# Fitting a minibinder to the face of a helical bundle

The surface this binder covers is mostly helical, with aromatic side chains and a cysteine in the middle and glutamates and arginines around the rim. It belongs to the target, a four helix bundle protein from Lewinellaceae.

Target sequence: MYSGYTKLYAFEKAELLAHAVFETSKAFPRIEDRSLTDQIRRSSRSVCSNIAESYAKRRYPKHFISKLTDSLGEAYETECWLRFARRCNYINNDTFLDLHGQVIEVNRLLMNMIRNPETFADKFT

Starting minibinder, 67 residues: DDDDDDDDDGDNDPENRALFRGLMKKLSKAKSPREQLQLFLAFRDKNPGFRFSKRRFEAIFDVLEAF

The predicted pose of the binder on its target:
Amino acid sequence: MYSGYTKLYAFEKAELLAHAVFETSKAFPRIEDRSLTDQIRRSSRSVCSNIAESYAKRRYPKHFISKLTDSLGEAYETECWLRFARRCNYINNDTFLDLHGQVIEVNRLLMNMIRNPETFADKFT
Amino acid sequence: DDDDDDDDDGDNDPENRALFRGLMKKLSKAKSPREQLQLFLAFRDKNPGFRFSKRRFEAIFDVLEAF
Repeated sequence: MYSGYTKLYAFEKAELLAHAVFETSKAFPRIEDRSLTDQIRRSSRSVCSNIAESYAKRRYPKHFISKLTDSLGEAYETECWLRFARRCNYINNDTFLDLHGQVIEVNRLLMNMIRNPETFADKFT
Repeated sequence: DDDDDDDDDGDNDPENRALFRGLMKKLSKAKSPREQLQLFLAFRDKNPGFRFSKRRFEAIFDVLEAF
């Protein structure tokens, strides 16, 4: 629908992850509404928004890399919340492995962009 | 080591290292995963500028897996 950053594989995968986190976290206990649930939704959505911000800064490679690095940090934080959710038994192991696999894919795509910024920054000018 | 973010200046700061050691000690002594969660959230609230490197997250994951 939108062009630009929405066609990036990293954004597409991050958006799918954030949606899966949102749907999965609906089942978390209400005691977590303003703690784990809020945190995991915020961090997974921040992966997306930081990618969008990197696109806005794409003609400045250091700023492009900086925002992608912020996105990667939010992806690690999302993994942290998934591990807490699993260990608190809010999700089963199959759900954890699925969501964790999605985080790994997002990390891989983000790292590729960070390591090859000229390719991706130029592509969107 | 080749996946590390070189821009994370907090890893070498003695005060940040002491803060992180304190967190890891609390997480290791916690009696439940939910207590570990609450301790981590409290640390984040008390230290909002503290940045977690990849290596610090991996250390946390190891403590959680040992539980």

The binder lays its second and third helices across target Y76, C80, W81 and F84, reaching target E32 and E77 on the acidic parts of the rim and R83 and R87 on a basic part.

Every gain, loss or tie below is a computed estimate rather than a measurement, as is every structure. Each candidate makes one or two swaps in the template, the best binder so far, and replaces it only by scoring above it.

## The central patch, the arginine rim and the chain ends

Problem: What happens when F40R/F57G puts arginine in binder helix 2 and glycine in helix 3?

Solution: Predicted affinity falls sharply. In the template, binder F40 rests against target C80, W81 and F84, while binder F57 covers target Y76, E77 and C80. The candidate cannot be placed reliably on the target. Losing both rings probably strips away much of the nonpolar contact, though neither swap can be blamed alone.

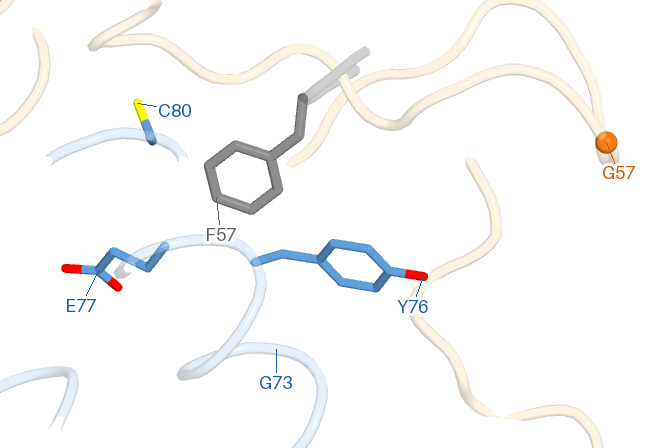
F57G, overlaid on the template's pose, with the old side chain gray, the new residue orange and target G73, Y76, E77 and C80 blue. Each close-up shows one of several predicted models, with close polar atoms joined by dashes; only those that persist from model to model count as bonds in the text.

Problem: How does L64E, an acid near the end of helix 3, fare?

Solution: It scores below the template. The leucine touches target F84 and its backbone hydrogen-bonds to target R87, whereas glutamate finds no lasting partner. Binder F61 takes over those contacts but leaves target E79, and binder E65 loses its salt bridge to target R83. A charge seems poorly suited to this spot beside an aromatic ring.

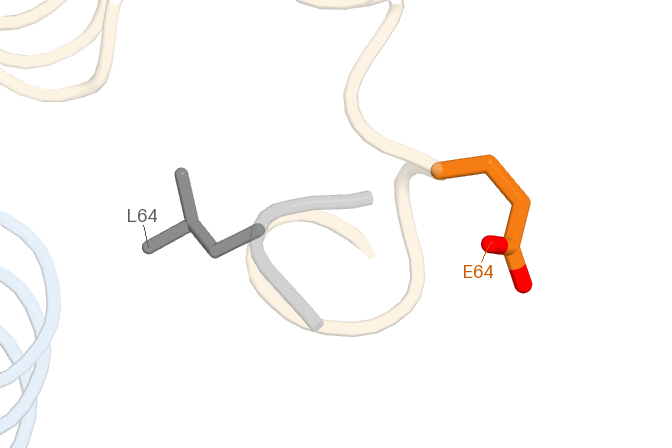
L64E, with the old binder overlaid on the new pose.

Problem: One position along, what does E65W do?

Solution: The swap is computed to be unfavorable. Glutamate pairs with target R83, while tryptophan only grazes target R87. The large ring apparently gains too little contact to repay the lost charge pair.

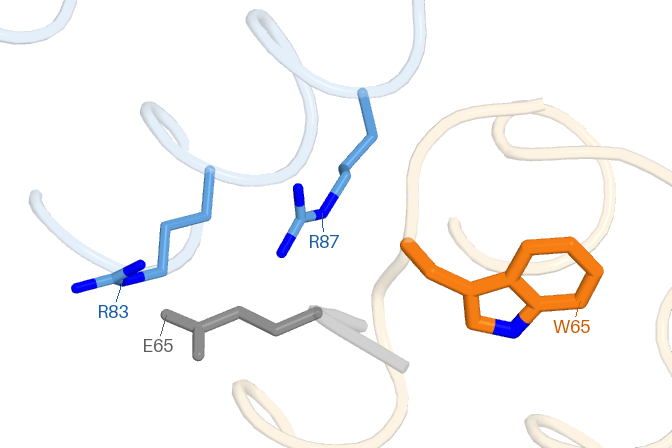
E65W beside target R83 and R87.

Problem: Does D2H, in the binder's acidic N-terminal loop, make a difference?

Solution: Predicted affinity is essentially unchanged. Aspartate merely brushes target R115 and histidine makes no consistent contact, so little seems to be at stake.

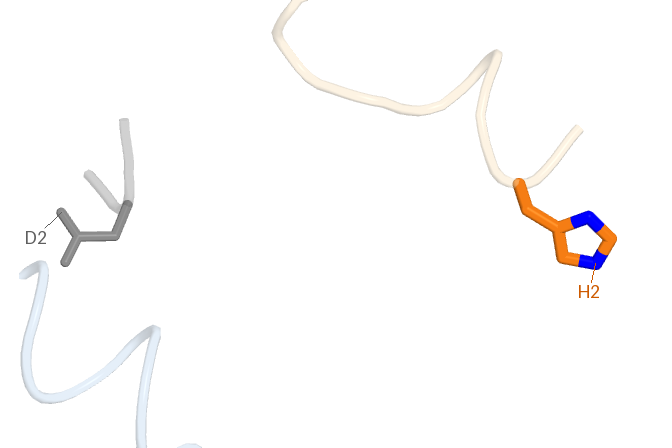
D2H, with the old binder superimposed on the new pose.

Problem: What follows from E65Y/F67E at the binder's C-terminal end?

Solution: This candidate scores far below the template. Tyrosine trades the salt bridge with target R83 for a glancing touch on R87. Binder F67 lies against target R87 and hydrogen-bonds to it through the backbone, and glutamate keeps neither contact. Placing an acid near an arginine evidently does not guarantee a salt bridge, but each swap's share of the loss is unknown.

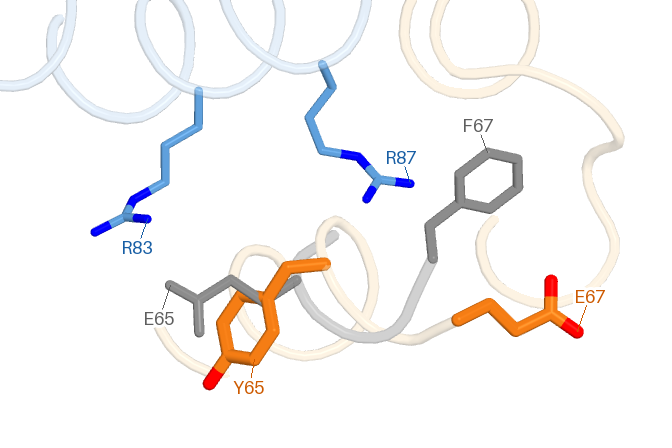
E65Y/F67E with target R83 and R87.

Problem: Back in helix 3, what comes of enlarging the leucine with L64F?

Solution: The result is a tie, so leucine stays. Phenylalanine keeps the contact with target F84 and the backbone hydrogen bond to R87, and also leans on target R83 and R87. The wider contact brings no computed benefit.

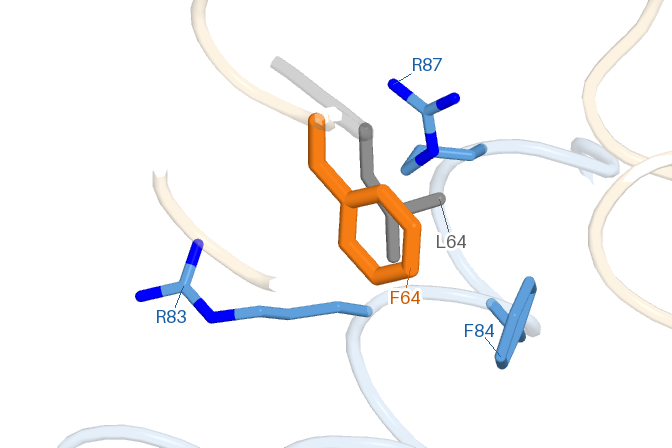
L64F among target R83, F84 and R87.

Problem: And if that ring carries a hydroxyl, as in L64Y?

Solution: Predicted affinity falls steeply. Where leucine sits against target F84, the tyrosine candidate has no dependable docked arrangement. Since phenylalanine is tolerated in this template, the hydroxyl is the likely cause, perhaps through crowding or burial without a partner.

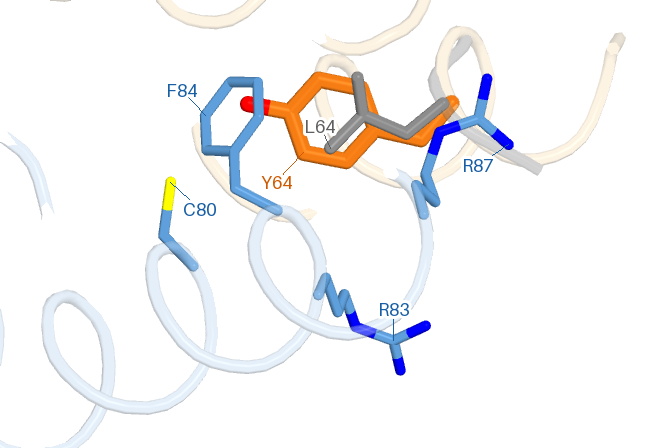
L64Y with target C80, R83, F84 and R87.

## Around the target's cysteine and tryptophan

Problem: D3Y/F61V adds a ring to the N-terminal loop and removes one from helix 3. What is the balance?

Solution: The pair is computed to be strongly unfavorable. Binder F61 spans target E79, C80 and R83, but valine reaches only R83. The new tyrosine meets target M111, where aspartate had no regular partner. Lost coverage by helix 3 is a plausible explanation, although the swaps are not tested separately.

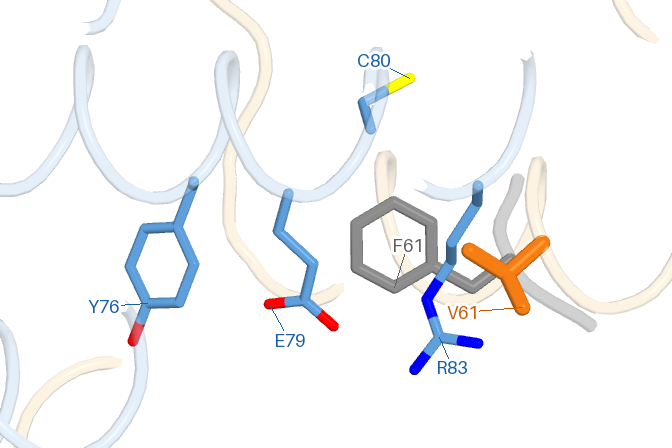
F61V facing target Y76, E79, C80 and R83.

Problem: What about F61Y, alone, at the same helix position?

Solution: Predicted affinity rises, and this candidate becomes the template. Tyrosine preserves the packing against target E79, C80 and R83 and adds a hydrogen bond to the backbone of C80. The hydroxyl probably helps because it finds a partner while the ring keeps its place.

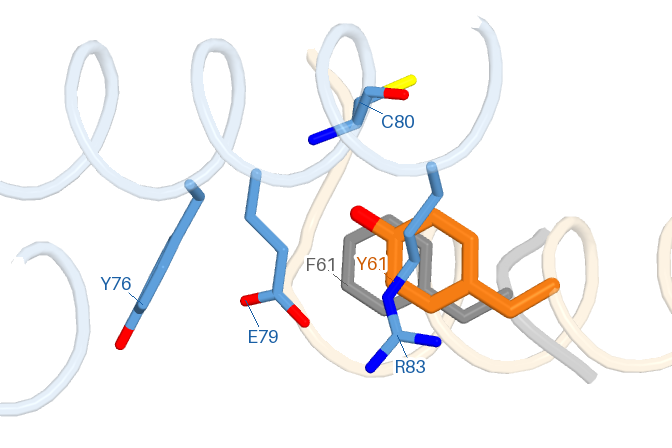
F61Y facing target Y76, E79, C80 and R83.

Problem: How does D5Y/F40M, changing the N-terminal loop and helix 2, compare?

Solution: It scores level with the template and is not kept. Methionine holds target W81 and F84 but gives up C80. Binder position 5 moves from target Y76 to M111, I114 and R115. Elsewhere, binder D6 gains target Y76 and binder Q36 engages target F84 and R87, while other contacts lapse, including the salt bridge from binder E65. Gains and losses may cancel.

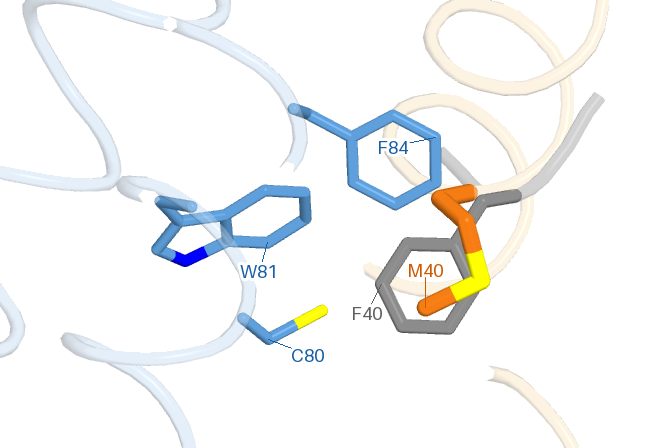
F40M against target C80, W81 and F84.

Problem: What is the effect of Q36M/R44K, both in helix 2?

Solution: The pair is computed to be favorable, and both swaps join F61Y in the template. Methionine settles against target F84, which glutamine only skims. Lysine keeps arginine's salt bridge to target E77 and its packing on W81, without the close approach to the positively charged target R42. Binder L64 also gains target R83. Better packing, less repulsion or both could account for the rise.

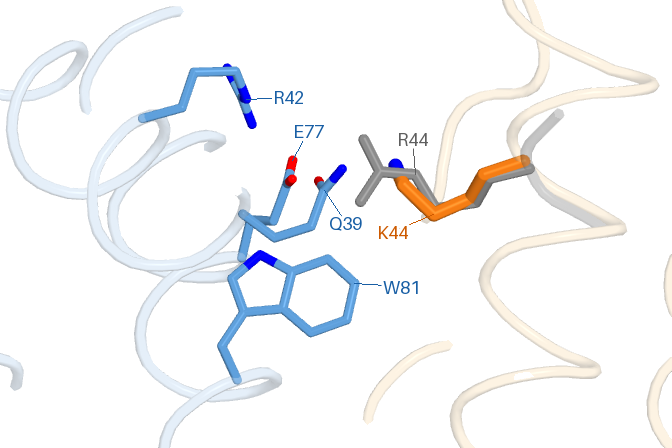
R44K with target Q39, R42, E77 and W81.

## The acidic loop and the face of helix 3

Problem: Does removing a charge from the N-terminal loop with D6N matter?

Solution: The swap is computed to be neutral and is left behind. Neither aspartate nor asparagine holds a stable contact with the target here.

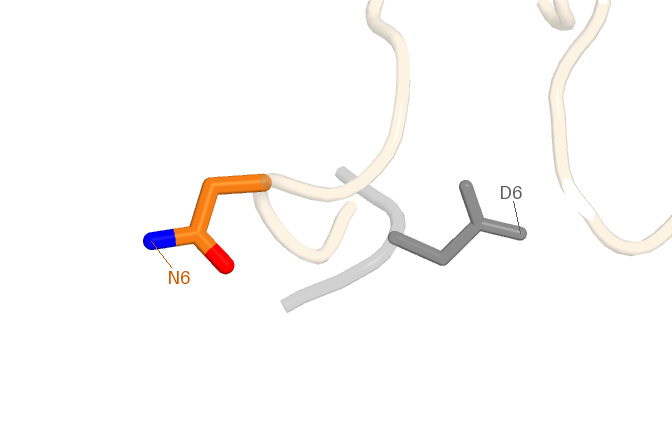
D6N, with the old binder laid over the new pose.

Problem: Where does K54L/E65D, altering both ends of helix 3, land?

Solution: It comes out about even, and the template stands. Leucine packs against target Y76, which lysine hardly reaches. Aspartate forms a salt bridge with target R87 in place of glutamate's bridge with R83. This suggests that either arginine can serve as a partner, though the leucine could be masking a cost.

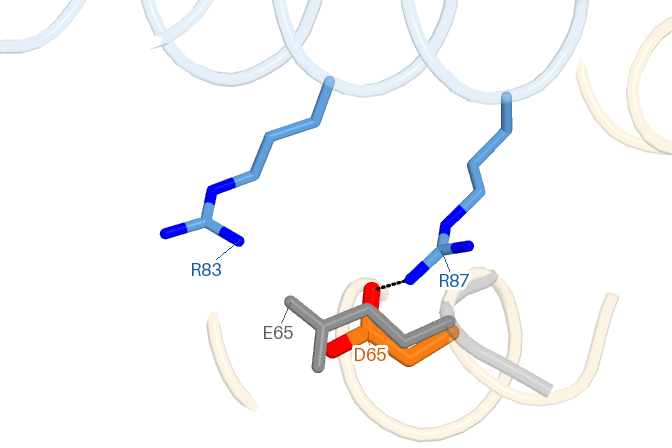
E65D near target R83 and R87.

Problem: What if F57M exchanges a helix 3 ring for a flexible chain?

Solution: Predicted affinity holds steady, and phenylalanine stays. Methionine retains target C80 but loses Y76 and E77. Binder K44 also loses its salt bridge, and binder Y61 loses both its hydrogen bond and its contact with target E79. The contacts do not explain the tie, which cautions against treating either bond as indispensable.

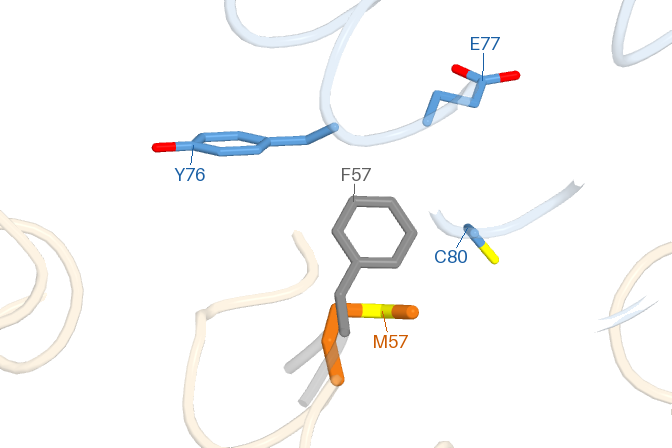
F57M alongside target Y76, E77 and C80.

Problem: How does the N-terminal loop respond to the nonpolar swap D5I?

Solution: The candidate scores about the same and is not adopted. Aspartate makes only faint contact with target Y76 in this template, while isoleucine nestles against target L72, M111 and I114. Pinning down a presumably flexible loop may cost as much as the packing returns.

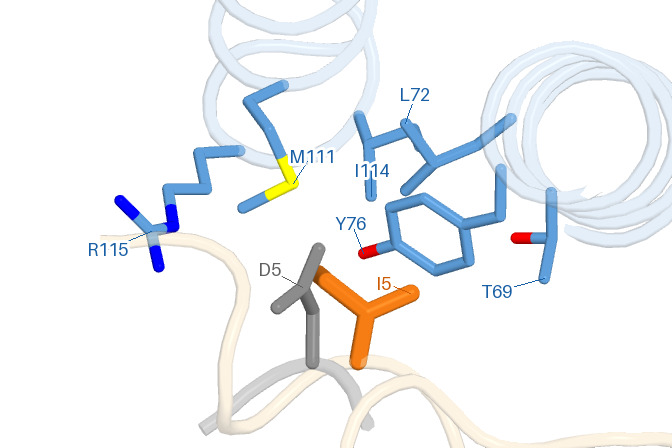
D5I with target L72, Y76, M111 and I114 among the residues drawn.

Problem: What does L64F do now that the template carries F61Y/Q36M/R44K?

Solution: This time it scores below the template. Leucine already reaches target R83, F84 and R87, so phenylalanine adds no new partner, and the salt bridge between binder E65 and target R83 disappears. The ring may disturb that arginine. A swap that is neutral in one background can be costly in another.

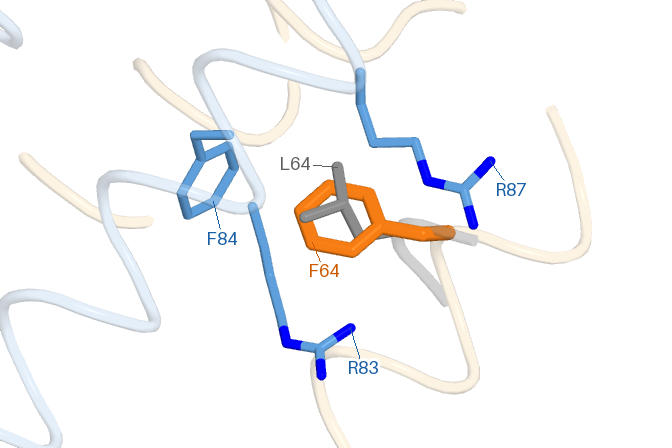
L64F beside target R83, F84 and R87.

## The face of helix 2

Problem: What happens when L37Q brings a polar amide into helix 2?

Solution: There is no appreciable change in predicted affinity, and leucine remains. Glutamine touches the same target residues, L36, W81 and F84, and adds a hydrogen bond to target E32, while binder P33 loses target C88. The new bond may offset the cost of partly burying an amide.

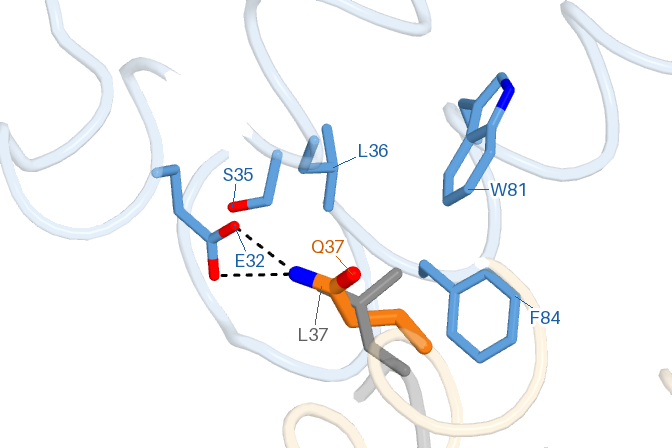
L37Q amid target E32, S35, L36, W81 and F84.

Problem: One turn along, how does the positive charge of L41K fare?

Solution: It ties with the template and is not carried forward. Lysine keeps leucine's contacts with target S35 and Q39 but loses W81. With these polar neighbors, the site may be open enough to leave the charge in water.

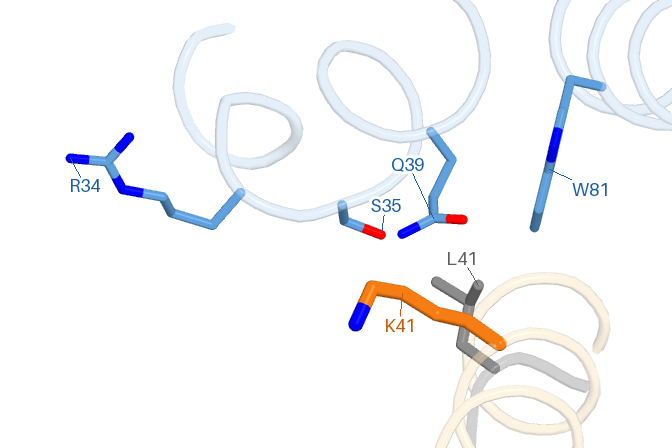
L41K with target R34, S35, Q39 and W81.

Problem: And a positive charge earlier in the helix, with M36R?

Solution: Predicted affinity falls. Methionine lies against target F84, whereas arginine scarcely meets it. Glutamine also makes little contact there in the template that precedes methionine, so a nonpolar chain seems the better match for this ring.

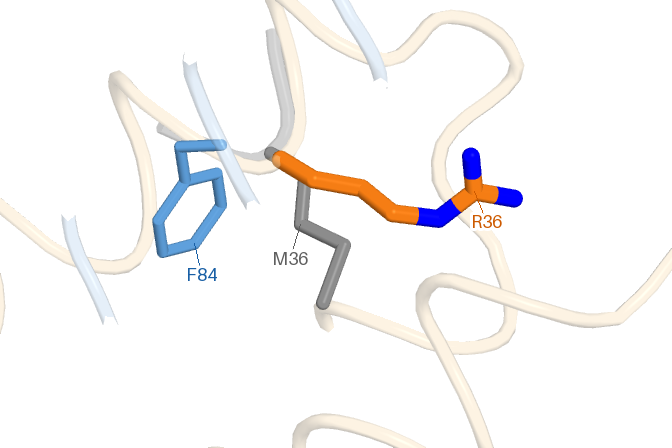
M36R next to target F84.

## The whole interface

The best design carries Q36M/R44K/F61Y. It scores far above the starting binder, and its interface is predicted with confidence.

Final sequence: DDDDDDDDDGDNDPENRALFRGLMKKLSKAKSPREMLQLFLAFKDKNPGFRFSKRRFEAIYDVLEAF

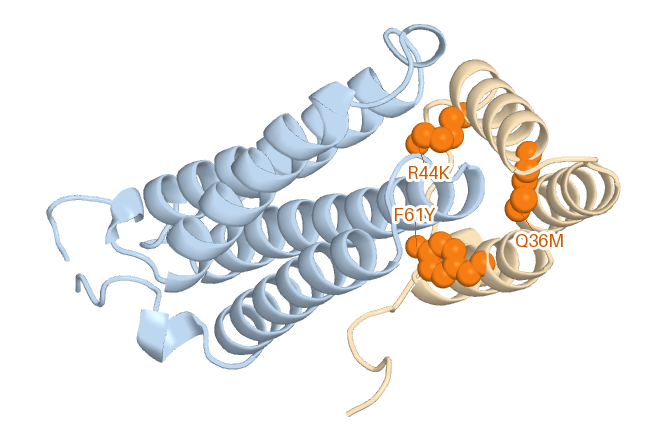
The final complex, with the target pale blue, the binder pale orange and the side chains changed by Q36M/R44K/F61Y as orange spheres.

The predictions favor broad nonpolar coverage of target C80, W81 and F84, supplied by binder M36, L37, F40, F57, Y61 and L64. Position 61 does best with tyrosine, whose hydroxyl can reach the target backbone. Position 36 prefers methionine to arginine. Leucine is the safest choice at 64, where glutamate is unfavorable, tyrosine strongly so, and phenylalanine neutral or unfavorable depending on the template.

At the rim, the predictions favor complementary charges: binder R34 toward target E32, lysine at 44 toward target E77 and clear of target R42, and an acid at 65 toward target R83 or R87.

There is room for methionine at binder position 57, glutamine at 37 and lysine at 41, and for methionine at 40 at least alongside D5Y. Swaps confined to the acidic N-terminal loop make little computed difference, even when they add contacts. The changes to avoid are charges at 36 or 64, beside target F84, and an aromatic ring in place of the acid at 65. The paired swaps also argue against replacing the central rings at 40, 57 and 61 with small or charged residues.